Researcher: The target is the alkyl hydroperoxide reductase AhpD from Alphaproteobacteria: MTLEQLRELIPDYAKDIRLNLGSLANETTLTDQQKWGAFLASAVAIGQPQVVKAFETEAAARLTPQAIDAAHAAAAIMAMNNVYYRSLHLLSNHEYQTLRAGLRMNVLANPGVEKVDFELWSLAVSAINGCGMCLDSHEVELKKHAVPALNIQAALRIASVVAAASAVLRSIP

The starting minibinder is: SLELIRFFEEAYRAAKKEYDAVAARIRAAGGGSSDEDDFEVQDLGYFLDYLQARIDKARAEAQ

Co-folded model of the target and the binder:
Amino acid sequence: MTLEQLRELIPDYAKDIRLNLGSLANETTLTDQQKWGAFLASAVAIGQPQVVKAFETEAAARLTPQAIDAAHAAAAIMAMNNVYYRSLHLLSNHEYQTLRAGLRMNVLANPGVEKVDFELWSLAVSAINGCGMCLDSHEVELKKHAVPALNIQAALRIASVVAAASAVLRSIP
Amino acid sequence: SLELIRFFEEAYRAAKKEYDAVAARIRAAGGGSSDEDDFEVQDLGYFLDYLQARIDKARAEAQ
């Protein structure tokens, strides 16, 4: 299923989301790898099957196998980290913040793609999973690499619209 | 609070000592480091970054 076919499934009550998918697919702030990796990582993070299939199709047409794997890896590793670090933030007892995580995160150092691109995808996934501490960490790292605020915003816009599309499609029998 | 800052600073110093020991082992291995030491140095490195961020935030809030 293509993105255009996915957009055709979106009912008129959600036409703003259908239109936003179209405009974000054509945005030019991000490179193609950054943009389509952010779409794919966001889709996988939510896991609505039709939205995942649409962005797998678009990624297959535009991304290397390494970038597709890295987008999946960003969703997977952030699913773990977003639970863990959100838990540290929510716990009133700060003792746990002085314990090592002891979780393997090798993909963060060696994602198989540009680290900036992986960081943008990880930021998008962290927004979906609602980990404020993780979002701040990714934003600081992106800023260290001189990523402009507009590019970070573009990743957040993609995450937001993918989440909305996924909620709409989840509700359709 | 100042108590929270000291709490994180103590953890940082202990972790830094451990990080330096593992990093020295990796340098002595000359490119043949073990998977366990590679994991330890990454884990400690992320932990030090995390603790530094907690210290910085706590100091900013104490102003």
């Amino acid at each position: 299923m293509t993105l255009e076919q996915l957009r055709e499934l979106i009912p008129d009550y959600a036409k703003d989301i259908r239109l936003n998918l179209g405009s974000l697919a054509n945005e030019t702030t991000l490179t193609d790898q950054q943009k389509w990796g952010a779409f794919l990582a966001s889709a996988v993070a939510i896991g609505q099957p039709q939205v995942v299939k649409a962005f797998e199709t678009e990624a297959a047409a535009r991304l290397t196998p390494q970038a597709i794997d890295a987008a999946h890896a960003a969703a997977a590793i952030m699913a773990m980290n977003n639970v863990y670090y959100r838990s540290l933030h929510l716990l009133s007892n700060h003792e746990y913040q002085t314990l090592r995580a002891g979780l393997r995160m090798n993909v963060l150092a060696n994602p198989g793609v540009e680290k900036v691109d992986f960081e943008l995808w990880s930021l998008a996934v962290s927004a979906i999973n609602g980990c404020g501490m993780c979002l701040d960490s990714h934003e600081v790292e992106l800023k260290k690499h001189a990523v402009p605020a507009l590019n970070i915003q573009a990743a957040l816009r993609i995450a937001s619209v993918v989440a909305a599309a996924s909620a709409v499609l989840r509700s359709i029998p | 609070s100042l108590e929270l800052i000291r709490f994180f600073e103590e953890a940082y110093r202990a972790a830094k000592k451990e990080y330096d020991a593992v990093a020295a082992r990796i340098r002595a291995a000359g490119g043949g480091s073990s998977d366990e030491d590679d994991f330890e140095v990454q884990d400690l490195g992320y932990f030090l970054d995390y603790l530094q961020a907690r210290i910085d935030k706590a100091r900013a809030e104490a102003q």

Modeller: All structures here are predicted, and every binding outcome comes from scoring their interfaces, not from measurement.

Researcher: What do E40D and F47Y, both in the binder's second helix, do to the starting design?

Modeller: Predicted binding is essentially unchanged, so the start remains our template, the design each variant is built on and compared with. The shorter acid at 40 keeps the salt bridge to target R100. Y47 lies against target T98, L99 and R100, as the phenylalanine does, and adds hydrogen bonds to the backbone of Q97, T98 and L99. These may only repay the cost of taking its hydroxyl out of water.

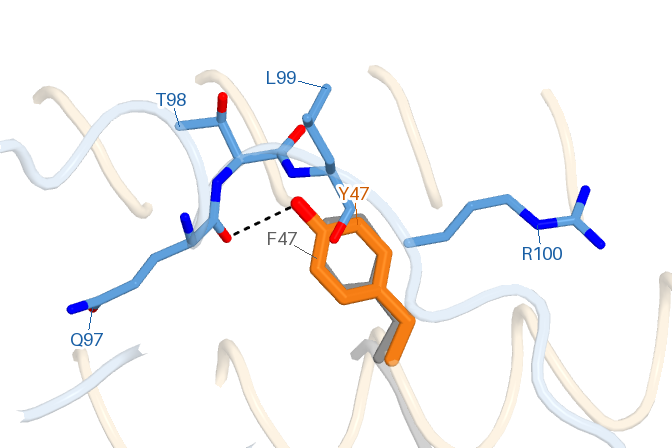
Binder swap F47Y beside target Q97, T98, L99 and R100, with the old side chain gray, the new one orange and target residues blue. Throughout, dashed lines are the polar contacts of just the one model drawn; some don't hold up in repeat predictions, and the text doesn't count them.

Researcher: What about F39Q with Y46W, on the same helix?

Modeller: That variant ranks far worse. In the template, F39 rests on the target loop at G102, L103 and R104, while Y46 meets target M105 and L108. The variant cannot be placed reliably, so its contacts are unknown. Losing a flat, nonpolar face at 39 could be responsible, as could the bulkier ring at 46.

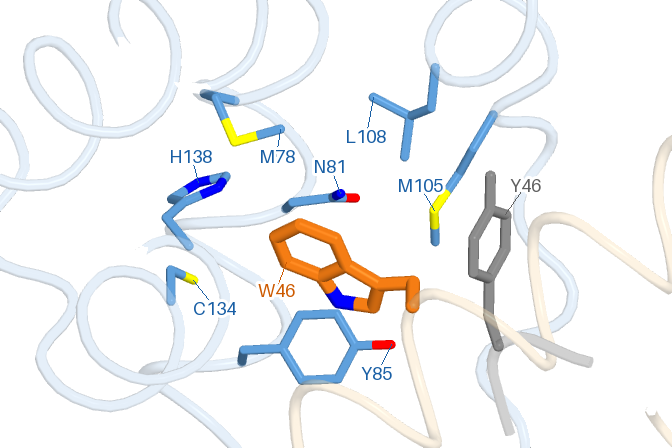
Binder swap Y46W among target residues including Y85, M105 and L108.

Researcher: And F39Y with Y46F, where each ring changes by just a hydroxyl?

Modeller: It is inferior by the score. Both positions stay aromatic, yet the binding mode becomes uncertain. A hydroxyl at 39 may fit poorly against target G102 to R104, or the one at 46 may be useful near M105 and L108. The pair does not separate these possibilities.

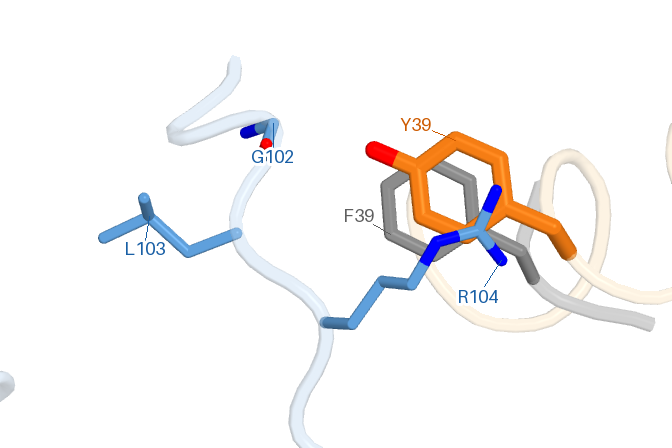
Binder swap F39Y next to target G102, L103 and R104.

Researcher: How does D35E with L44Y fare?

Modeller: Predicted binding is improved, and this becomes the template. Y44 takes over the leucine's contact with target R100, and an aromatic ring can offer a broad surface to arginine's flat guanidinium group. That is a plausible source of the gain, though neither swap is isolated. It comes despite two lost salt bridges: E35 does not hold target R104 as D35 does, and binder E18 parts from R100.

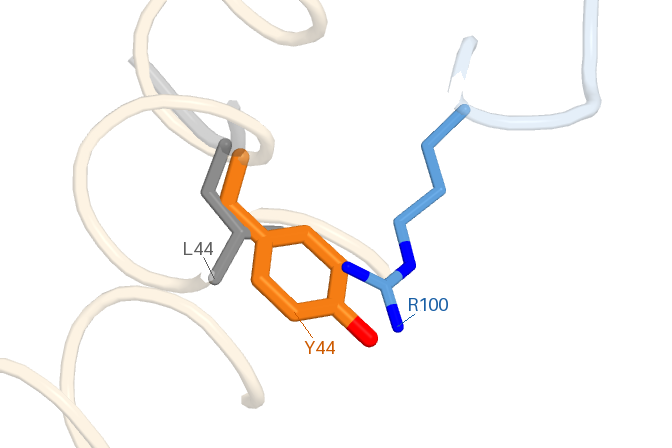
Binder swap L44Y alongside target R100.

Researcher: Suppose E35D restores the aspartate, together with F47L.

Modeller: This ranks better, and both swaps carry forward alongside Y44. D35 regains the salt bridge to target R104. L47 covers the same target residues as the phenylalanine, T98, L99 and R100, and binder D43 now also nestles against R100. Meanwhile binder F7 leaves target E95, F8 leaves T98, and Q42 loses a hydrogen bond to the N106 backbone. The restored charge pair, an easier fit for leucine, or both may outweigh those losses.

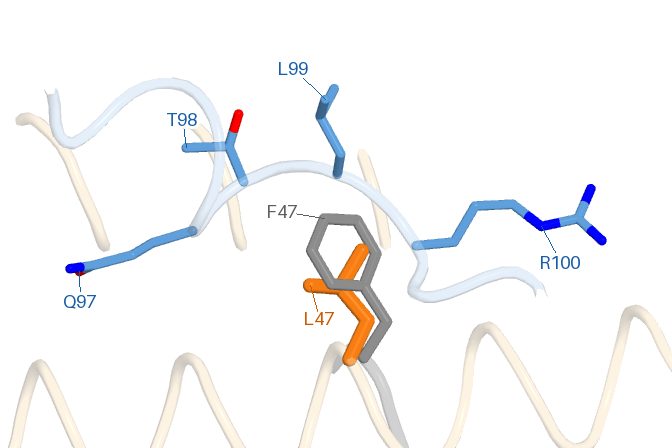
Binder swap F47L with target Q97, T98, L99 and R100.

Researcher: What happens with F8M in the first helix and F39S in the second?

Modeller: Predicted binding is sharply reduced, and no dependable arrangement of the complex emerges. The template's F8 touches target Q97, and F39 spans G102 to R104. Serine is too small to cover that loop, and methionine is more flexible than the ring it replaces, so both helices may lose support.

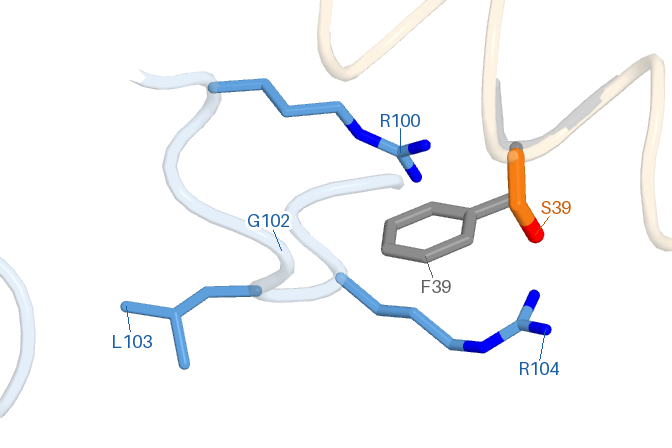
Binder swap F39S, laid onto the template's pose, near target R100, G102, L103 and R104.

Researcher: How about F39L paired with D43M?

Modeller: It is far inferior by the score, with no trustworthy pose to inspect. In the template, D43 forms both a salt bridge with target R100 and a hydrogen bond to the backbone of G102. Methionine cannot reproduce that pairing, and F39L removes the ring from the same loop, so either swap could be costly.

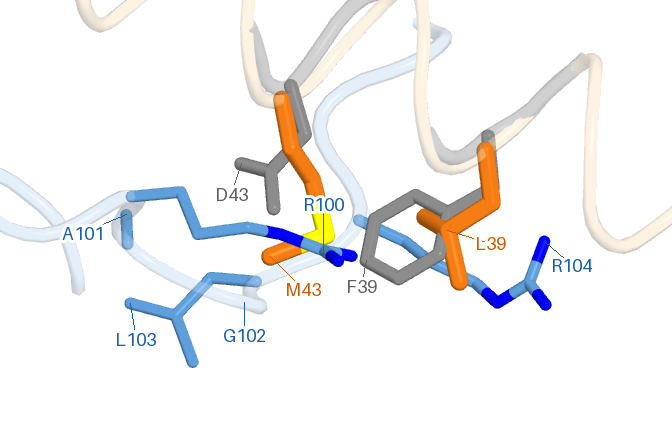
Binder swaps D43M and F39L, laid onto the template's pose, beside target R100 through R104.

Researcher: And if F39L comes with L51I instead?

Modeller: That also ranks far worse. L39 reaches only target R104, giving up G102 and L103, and new contacts between binder Q42 and target M105 do not make up the difference. Position 51 just grazes target Q97 and T98 with either side chain. The lost loop coverage at 39 looks the likelier cause, although isoleucine also suits a helix less well than leucine.

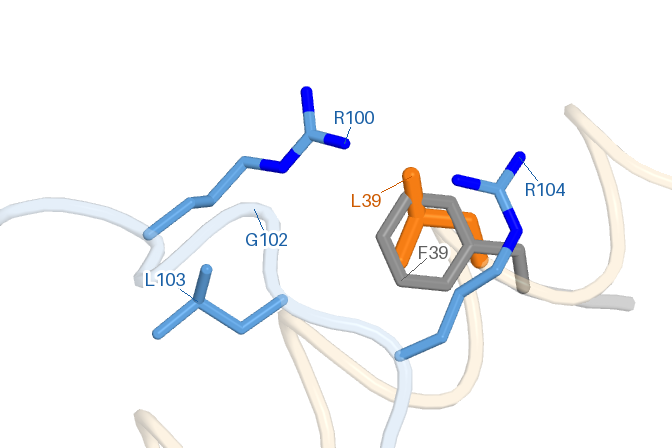
Binder swap F39L facing target R100, G102, L103 and R104.

Researcher: What is the result of Y46F with Y50P?

Modeller: Predicted binding is greatly reduced. F46 keeps its contacts with target M105 and L108, but P50 has no lasting hold on the patch that Y50 covers, target Y85, L88, Q97 and M133. Contacts of binder F7, F8 and L51 shift as well. Proline probably does most of the harm, since it removes a large ring and interrupts the helix's backbone hydrogen bonding.

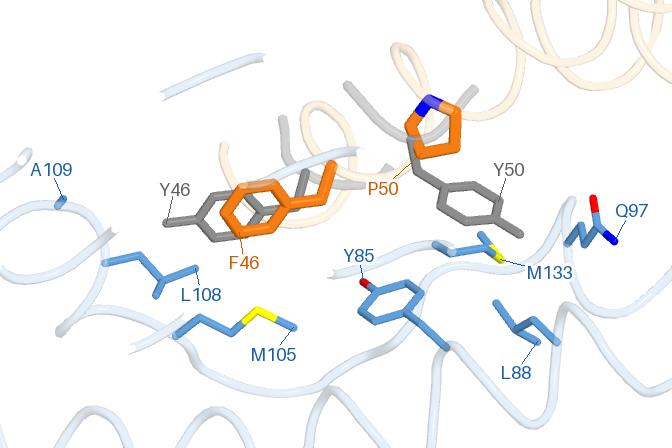
Binder swaps Y46F and Y50P among target Y85, L88, Q97, M105, L108 and M133.

Researcher: Where does Q42N with Y44D land?

Modeller: It ranks worse than the template. N42 hydrogen bonds to target N106, which Q42 only brushes, and binder D35 bonds to N106 too. D44 replaces the tyrosine's packing with a salt bridge to target R100, but binder E40 and D43 both lose theirs. A third acid seems to compete for the same arginine, whereas a ring can complement the acids already there.

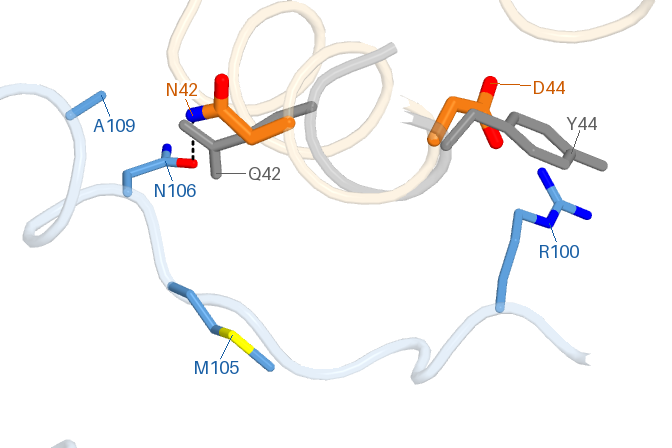
Binder swaps Q42N and Y44D with target R100, M105, N106 and A109.

Researcher: What about removing two charges with D43N and R54M?

Modeller: The variant is inferior by the score. N43 still touches target R100 and hydrogen bonds to the backbone of G102 and L103, but cannot form the salt bridge. M54 exchanges the arginine's hydrogen bond and packing at target Q97 for contact with M133. Binder E36 also loses target R104, and Y46 loses L108. The missing charge at 43 is a reasonable suspect, though it is not changed alone.

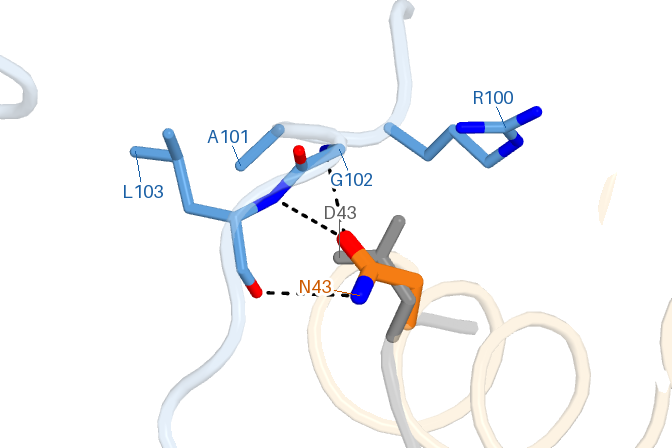
Binder swap D43N beside target R100, A101, G102 and L103.

Researcher: How do L51R and K57R compare with the template?

Modeller: They rank far worse, and the binder's placement becomes unclear. The template's contacts do not explain it: L51 only skims target Q97 and T98, and K57 has no consistent target partner. Perhaps leucine helps hold the binder's helices together, or a long, charged side chain fits badly at 51.

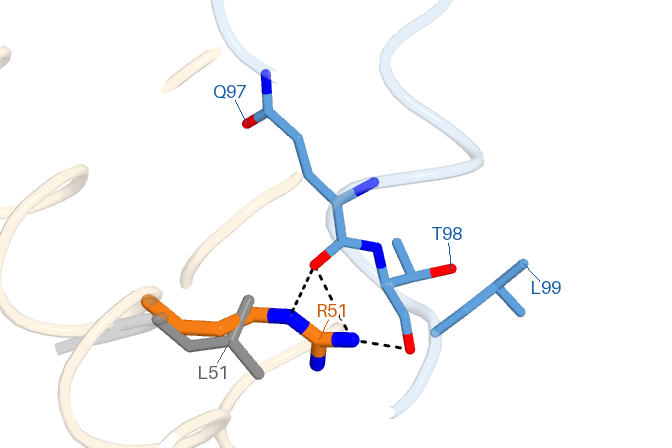
Binder swap L51R near target Q97, T98 and L99.

Researcher: What do L2K and Y46H give?

Modeller: They rank about level with the template, which stays as it is. Position 2, at the start of the first helix, makes no stable target contact either way. H46 keeps target M105 but loses L108, suggesting that a smaller, more polar ring can serve here.

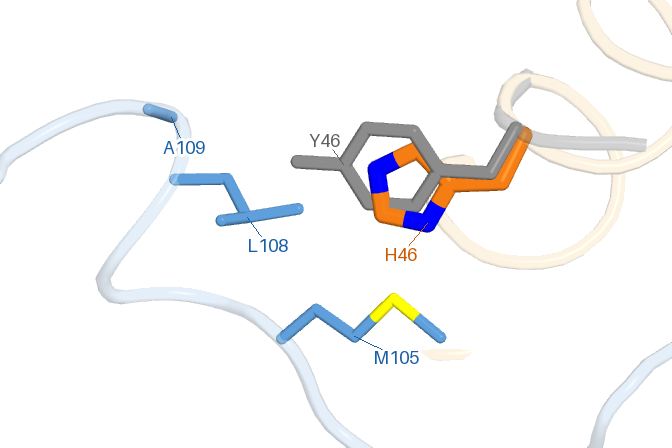
Binder swap Y46H with target M105, L108 and A109.

Researcher: And E40N together with L51K?

Modeller: Predicted binding is strongly reduced, leaving the complex too uncertain to read. N40 cannot keep the glutamate's salt bridge to target R100, and K51 puts a charge where leucine lightly meets target Q97 and T98. Both variants with a positive residue at 51 fall a long way, which casts suspicion on that position, though each has a second swap.

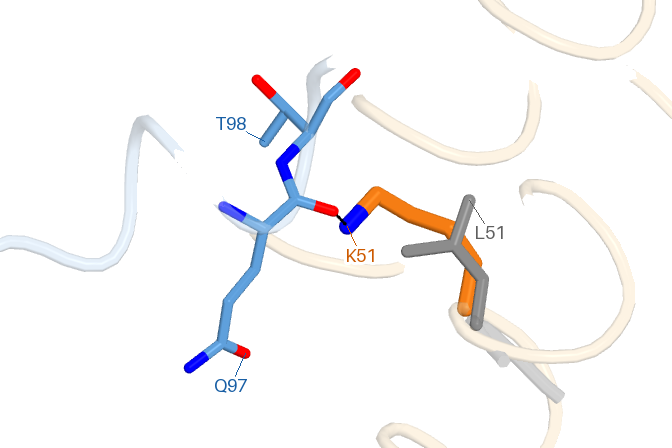
Binder swap L51K next to target Q97 and T98.

Researcher: What comes of E40L and R54V?

Modeller: This variant is superior by the score and becomes the template. L40 gives up the salt bridge but still lies against target R100, whose side chain has a nonpolar stretch. V54 loses the hydrogen bond to target Q97 and sits at the fringe of Q97 and M133, while binder Q42 gains a hydrogen bond to target N106. Exposed polar contacts often contribute little, which may explain why these two are dispensable, but the source of the gain is unclear.

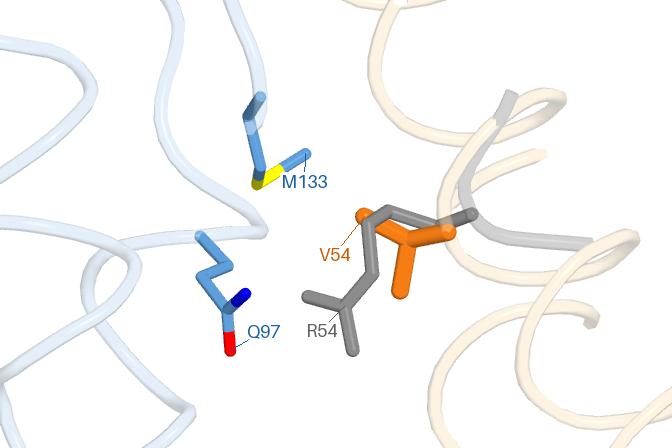
Binder swap R54V near target Q97 and M133.

Researcher: How does the new template respond to Q42F and Y50V?

Modeller: The result is far inferior by the score, and the binder has no well-defined position. Phenylalanine cannot make Q42's hydrogen bond to target N106. Valine cannot make Y50's to target Q97, and is probably too short to span Y85, L88 and M133. That fits a need for a large side chain at 50, without clearing Q42F.

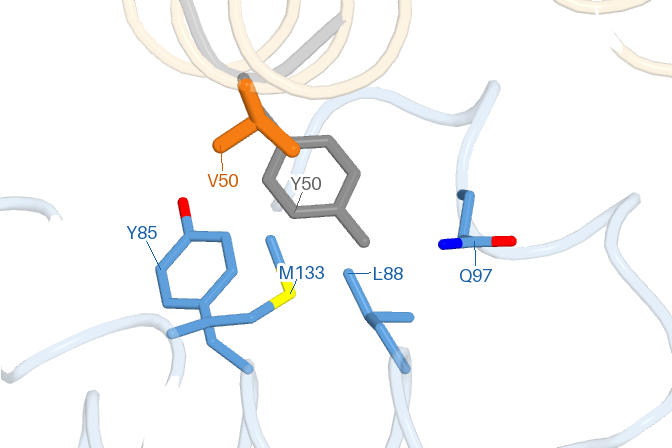
Binder swap Y50V, laid onto the template's pose, among target Y85, L88, Q97 and M133.

Researcher: What about D35E with L40E?

Modeller: Predicted binding is about the same, so the template is kept. This time E35 holds the salt bridge to target R104. E40 trades the leucine's packing for a salt bridge with target R100, and binder Q42 loses its bond to N106. Unless the swaps offset each other, both positions have some latitude, which hints that R54V matters in the earlier gain.

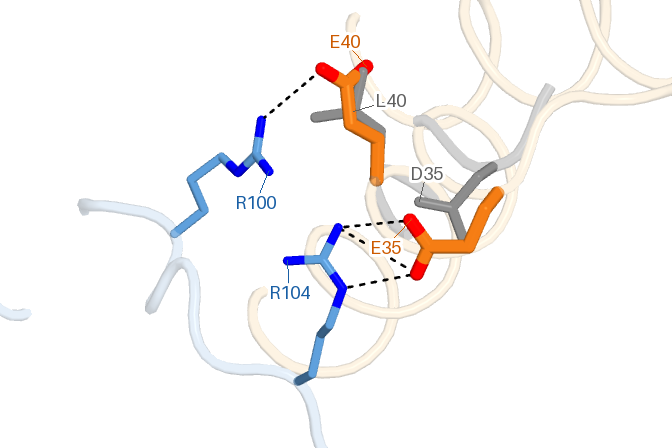
Binder swaps L40E and D35E with target R100 and R104.

Researcher: And F39Y combined with Y50G?

Modeller: It ranks far worse, with no reliable docking geometry. Glycine removes the whole side chain that meets target Y85, L88, Q97 and M133, and tends to loosen a helix. F39Y adds a hydroxyl by the target loop at G102 to R104 and appears in another lower-ranked variant, so both may contribute.

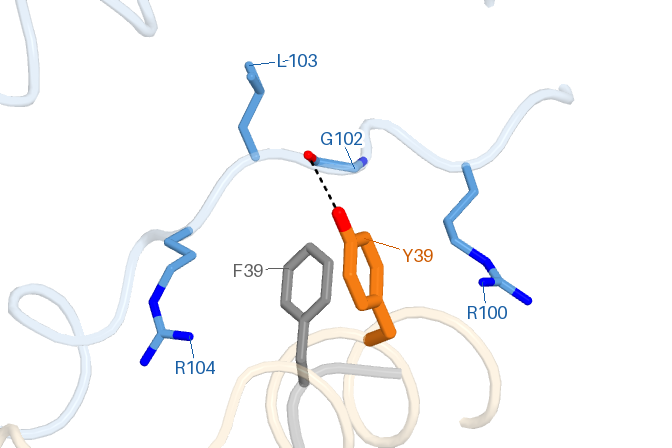
Binder swap F39Y beside target R100, G102, L103 and R104.

Researcher: Which design is best overall?

Modeller: It is the template carrying E40L, L44Y, F47L and R54V relative to the start. It ranks far better than the start, and its interface is predicted with confidence. Its sequence is: SLELIRFFEEAYRAAKKEYDAVAARIRAAGGGSSDEDDFLVQDYGYLLDYLQAVIDKARAEAQ

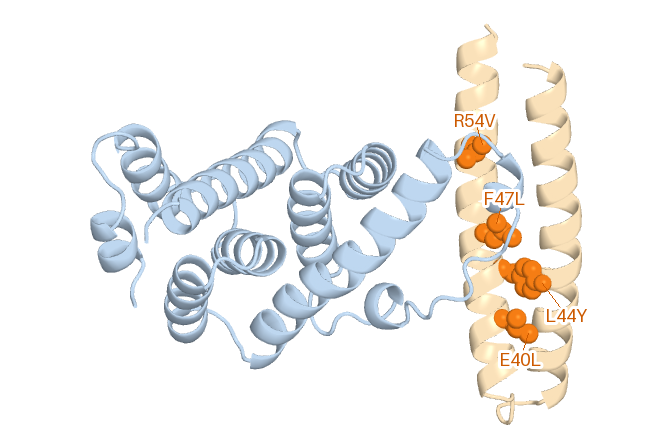
The whole final complex, with the target pale blue, the binder pale orange and the side chains changed by E40L, L44Y, F47L and R54V as orange spheres.

Researcher: What does this target want from a binder?

Modeller: The predictions favor a helix running along the target's loop from L99 to M105, with a ring at each of two apparent anchors. Binder F39 covers target G102 to R104, and Y50 covers Y85, L88, Q97 and M133. Every variant changing either ranks lower, though always with a second swap present.

Around target R100, they favor an aspartate at 43, which pairs with the charge and bonds to the loop backbone, flanked by tyrosine at 44 and leucine at 47. Position 40 accepts leucine or glutamate. An acid at 35 can pair with target R104, and tyrosine or histidine at 46 covers M105. On the binder's first helix, L4, F7, F8 and A11 give a nonpolar face to target H94, Q97 and T98. A small valine serves at 54, and leucine is best kept at 51 despite its slight contact.

The predictions argue against shrinking or hydroxylating F39, putting small or helix-breaking residues at 50, neutralizing D43, crowding target R100 with another acid at 44, and placing a positive charge at 51.